# A minibinder interface with a Lactobacillaceae tyrosine-protein phosphatase

The target is a tyrosine-protein phosphatase from Lactobacillaceae.

Target sequence: MIDVHSHLLPNIDDGSSSLEASIQLARVAVMEGITHSLVTPHHMDGQYINHAADVINLTAVFQTELDRLAIPLTVFPAQEVRLTSELLTALDAGDILTTDTQGRFLLVELPANEVPLYTSEILFQLQQRGITPVIVHPERNHRLMQETRLLYDLVSQGAYTQVTASSYVGVFGKAVMAFSEDIIRHGLAQIIASDAHRLPGRQYNMAKAFEKLVATYGTGLATEFNENAKALINGTSVSRQQIVPIKKKRLFSAY

Starting binder: MEFRKDLLMKLLKAGNPEALEEYEKGGEEGLRRYLREFFREHNVKNEEIYFEAFKRIIERRRRR

None of these binders has been made or assayed, so all structures and binding effects are computed predictions.

## The N-terminal segment

The first variant is p.Met1Ala + p.Phe3Val + p.Lys13Glu. In the starting binder, Met1 rests on target Lys230, Phe3 grazes target Asn234, and Lys13 has no stable partner. Predicted binding is essentially unchanged, so the starting binder remains the reference, the best design so far and the basis for the next variant. Val3 settles against target Ile2, His36, Phe76, Lys230 and Ile233, the Ala1 backbone hydrogen-bonds to Lys230, and Glu13 meets Ala60 and Thr64. Why these contacts bring no gain is unclear.

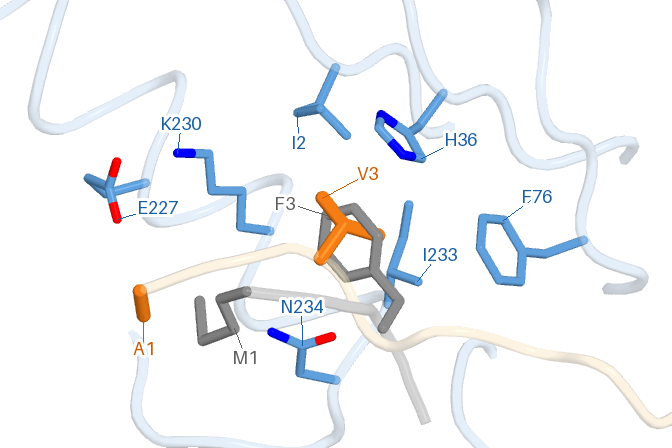
The p.Phe3Val and p.Met1Ala replacements near target Phe76, Lys230 and Ile233, with old side chains gray, new ones orange and target residues blue. Only one of the repeated predictions is pictured each time, with dashes for its possible hydrogen bonds; the text counts only contacts that most of the models share.

The replacement p.Asp6Trp alters a first-helix residue with no lasting target contact. This variant underperforms in silico. Trp6 reaches target Gln63, Thr74 and Phe76, but its bulk may be awkward to accommodate there.

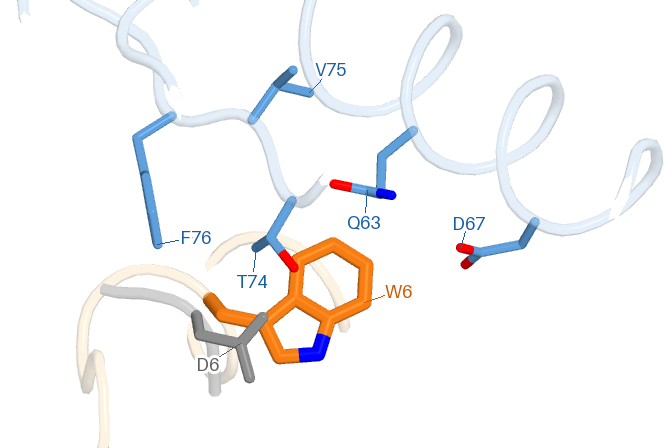
The p.Asp6Trp replacement with target Gln63, Thr74 and Phe76.

## The loop facing target Thr101

Binder Val44 lies against target Thr101 and is replaced in p.Val44Ser. Predicted binding is far weaker, and no reliable bound arrangement emerges. A small polar side chain may fail to support the loop as the branched, nonpolar valine does.

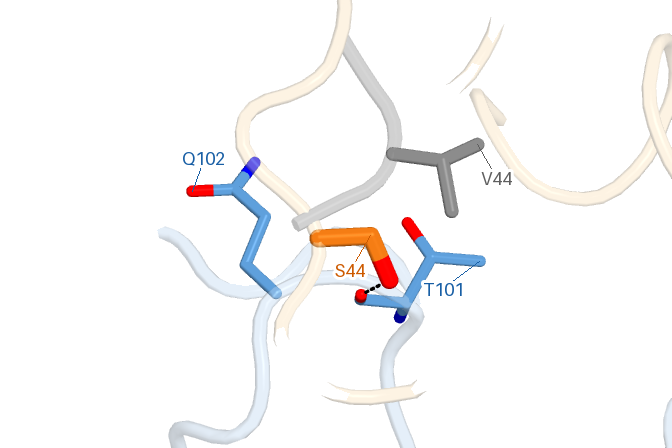
The p.Val44Ser replacement beside target Thr101 and Gln102.

In p.Asn46Gln, the outgoing asparagine hydrogen-bonds to target Thr98 and the Asp100 backbone, and both touches Thr101 and pairs backbones with it. The variant outperforms the reference in silico and takes its place. Gln46 keeps a bond to Thr98, lies against it, and bonds to the backbones of target Ile96 and Thr98. The extra methylene probably brings the amide within reach of these groups. Elsewhere, binder Glu2 and Arg4 gain backbone bonds to target Asn234, while Met1, Val44 and Tyr50 each lose a contact.

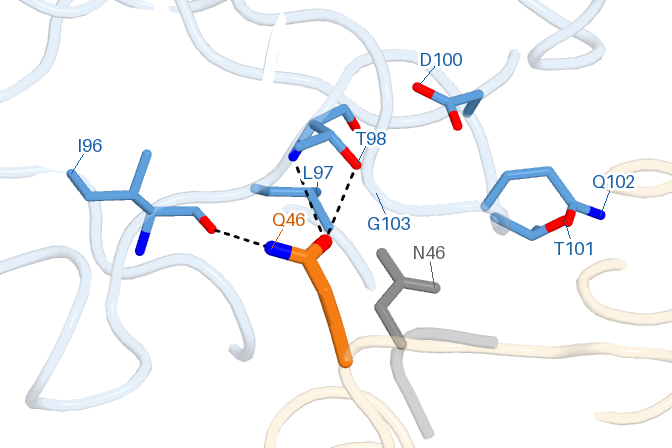
The p.Asn46Gln replacement among target Ile96, Thr98, Asp100 and Thr101.

Next door, p.Lys45Gln replaces a residue that pairs backbones with target Thr101 and leans on Gln102. Predicted binding holds level, and the reference stays. Gln45 preserves both interactions, suggesting that the charge matters little.

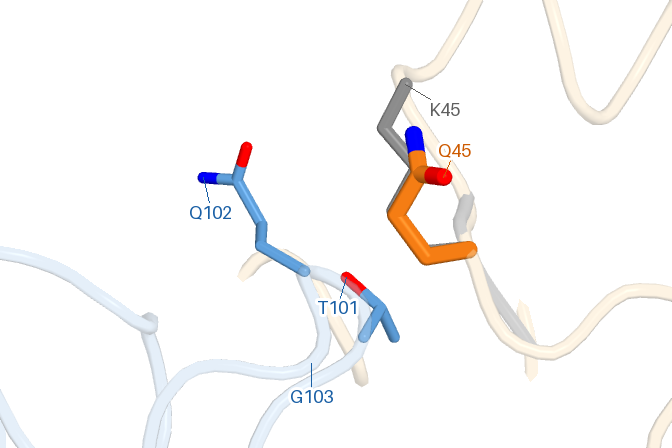
The p.Lys45Gln replacement beside target Thr101 and Gln102.

## The first helix and the flanking loops

The variant p.Glu2Ala + p.Phe3Ala + p.Asp6Asn changes the N-terminal region. In the current reference, Glu2 forms a salt bridge with target Lys230 and a backbone bond to Asn234. Phe3 now occupies the patch of target Ile2, His36, Phe76, Lys230 and Ile233, and Asp6 touches Phe76. The variant underperforms by a wide margin in silico. The binder shifts and both alanines lose contact, although Asn6 still meets Phe76. Removing the ring and the salt bridge plausibly releases this end, but their contributions cannot be separated.

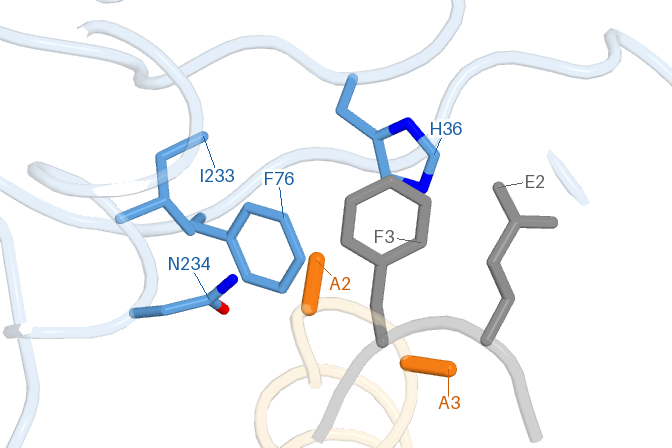
The p.Phe3Ala and p.Glu2Ala replacements near target His36, Phe76 and Ile233, with the old binder overlaid on the new pose.

Binder Lys13, the site of p.Lys13Arg, now contacts target Gln63 and Thr64 and forms a salt bridge with Asp67. Predicted binding is stronger with arginine, which enters the reference. Arg13 keeps the salt bridge and lies across Ala60 and Gln63, while binder Lys5 gains a bond to the target Thr98 backbone. Since the charge is unchanged, the broader guanidinium group may simply fit this helix surface better.

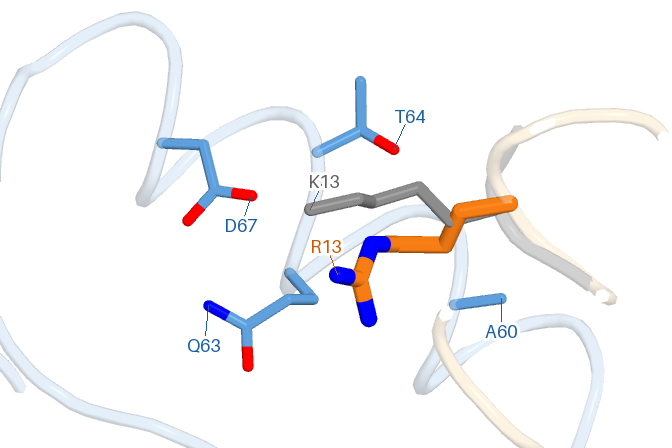
The p.Lys13Arg replacement facing target Ala60, Gln63, Thr64 and Asp67.

Histidine is tried in p.Gln46His, in place of the amide bonded to target Ile96 and Thr98. Predicted binding is much weaker. His46 loses those bonds and only brushes target Gly103 and Ile131, probably because a rigid ring cannot reproduce the glutamine's geometry.

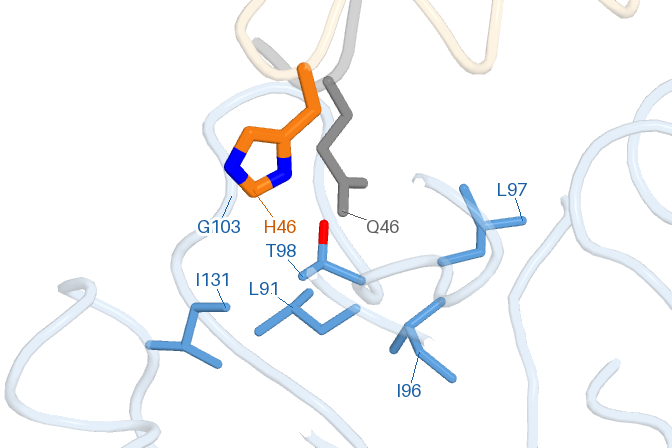
The p.Gln46His replacement near target Ile96, Thr98, Gly103 and Ile131.

In p.Arg4Pro + p.Ala19Met + p.Asn43Gly, the original Arg4 bonds through its backbone to target Asn234, Ala19 makes no regular contact, and Asn43 hydrogen-bonds to target Gln102. The combination outperforms in silico and is carried forward. Pro4 and Gly43 only skim the target, Met19 remains unengaged, and binder Lys5 gains contact with target Pro77 while losing Thr98 and Asp100. The Arg13 salt bridge also disappears. The contacts do not explain the gain; proline might steady the start of the helix, or glycine ease the loop's turn, but neither is tested alone.

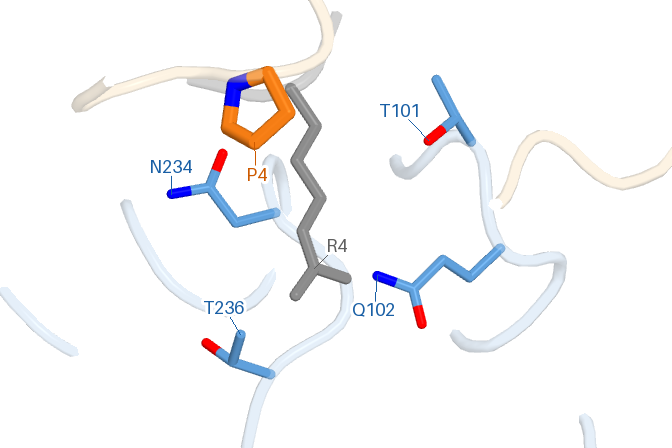
The p.Arg4Pro replacement with target Thr101, Gln102, Asn234 and Thr236.

## The contact faces of the first and fourth helices

The replacement p.Tyr50Trp enlarges a ring that rests on target Ile56 and Leu97. In silico, the variant matches the reference without displacing it. Trp50 touches the same pair, so either aromatic side chain seems sufficient.

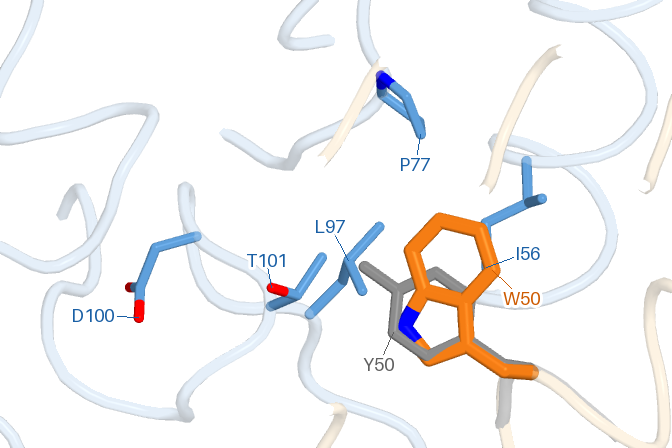
The p.Tyr50Trp replacement beside target Ile56 and Leu97.

Binder Leu8, changed in p.Leu8Ile, makes only glancing contact with target Thr101. No clear change in predicted binding follows, and leucine stays. Ile8 sits more firmly on Thr101, apparently too small a difference to matter.

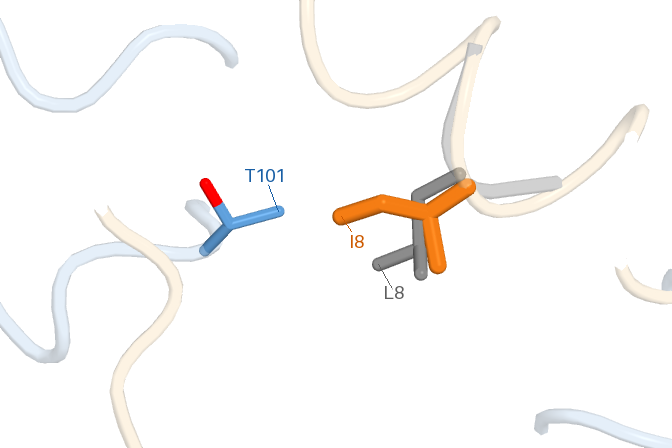
The p.Leu8Ile replacement next to target Thr101.

With p.Glu52Arg, the charge is reversed on a residue touching target Ala53. Predicted binding is about equal, and the replacement is not kept. Arg52 hydrogen-bonds to the backbones of target Ala93 and Gly94, which may be little better as partners than water.

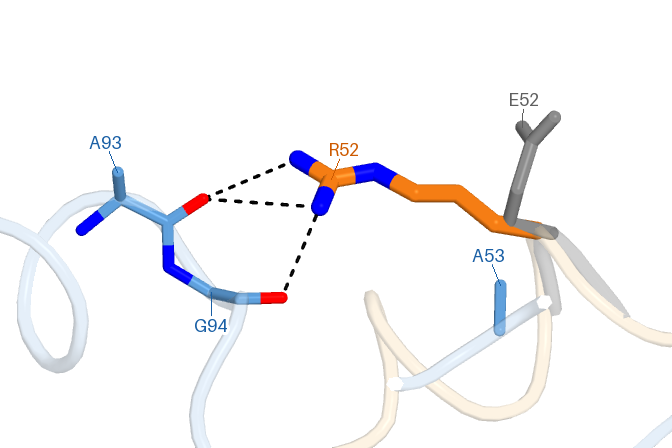
The p.Glu52Arg replacement near target Ala53, Ala93 and Gly94.

The variant p.Met9Lys replaces a side chain nestled against target Ile56, Ala60 and Pro77. It underperforms heavily in silico. Lys9 finds no stable partner, the binder moves, and its Glu2 and Lys5 lose polar contacts. This nonpolar patch likely cannot compensate for stripping water from a charged amine.

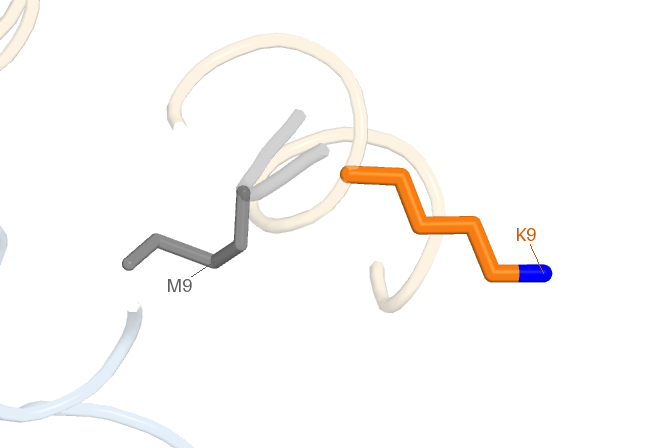
The p.Met9Lys replacement, with the old binder overlaid on the new pose and no target residue near enough to draw.

In p.Lys5Phe + p.Leu8Ile + p.Glu52Arg, Leu8 and Glu52 start from their contacts with target Thr101 and Ala53. Lys5 touches target Phe76, Pro77 and Thr101 and bonds to the Pro77 and Thr99 backbones. Predicted binding is comparable, leaving the reference in place. Phe5 retains the packing and extends it to target Thr99, Asp100 and Ile233, Ile8 grazes Thr101, and Arg52 bonds to the Gly94 backbone. Broader packing may offset the lost lysine hydrogen bonds.

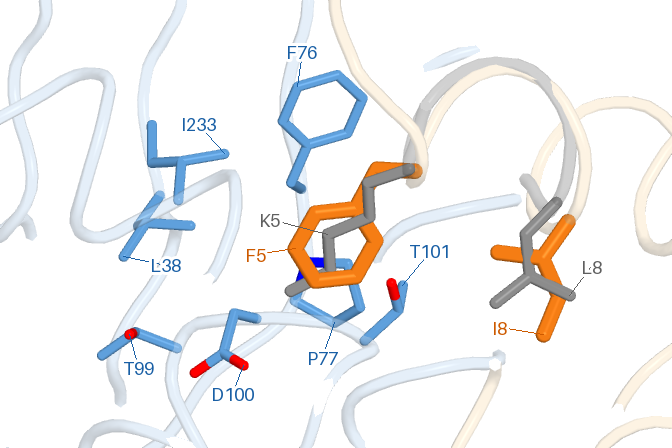
The p.Lys5Phe and p.Leu8Ile replacements near target Phe76, Pro77 and Thr101.

The variant p.Phe3Asp + p.Met9Phe + p.Tyr50His alters Phe3 beside target Phe76 and Ile233, Met9 on target Ile56, Ala60 and Pro77, and Tyr50 on target Ile56 and Leu97. Predicted binding is far weaker, with no dependable placement of the binder. A charge at position 3, a rigid ring at 9 and a more polar ring at 50 could each contribute.

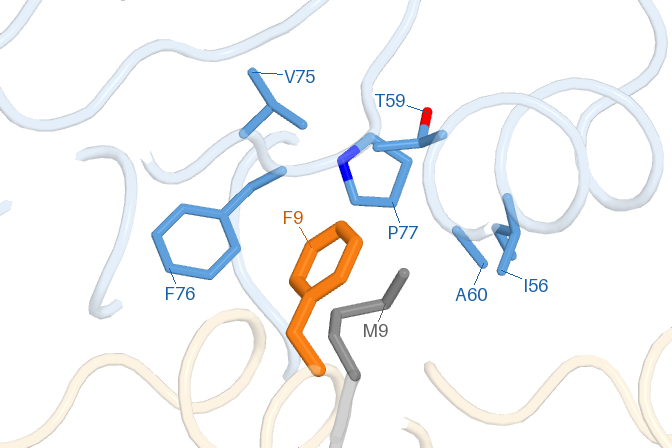
The p.Met9Phe replacement near target Ile56, Ala60 and Pro77, with the variant overlaid on the earlier design's pose.

## The interface as a whole

The best design carries p.Arg4Pro + p.Lys13Arg + p.Ala19Met + p.Asn43Gly + p.Asn46Gln. It far outperforms the starting binder in silico, and its interface is predicted with confidence.

Final binder: MEFPKDLLMKLLRAGNPEMLEEYEKGGEEGLRRYLREFFREHGVKQEEIYFEAFKRIIERRRRR

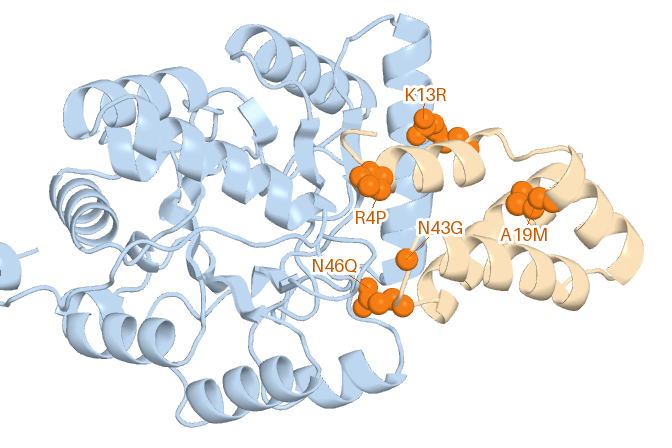
The final complex, with the target pale blue, the binder pale orange and side chains that differ from the start as orange spheres.

The predictions favor nonpolar binder side chains on the target's greasy patches: Met9 on Ile56, Ala60 and Pro77, Val44 by Thr101, and an aromatic residue at 50 on Ile56 and Leu97. Phe3 against target Phe76 and Ile233, and Glu2 opposite Lys230, also appear useful, though neither is changed alone.

Among polar contacts, the predictions favor Gln46 reaching the target backbone at Ile96 and Thr98, Arg13 along target Ala60 and Gln63, and backbone pairing between binder position 45 and target Thr101. Binder positions 8, 45 and 52 tolerate the replacements tried. The models disfavor tryptophan at 6, lysine at 9, serine at 44, histidine at 46, and stripping the side chains from 2 and 3 together.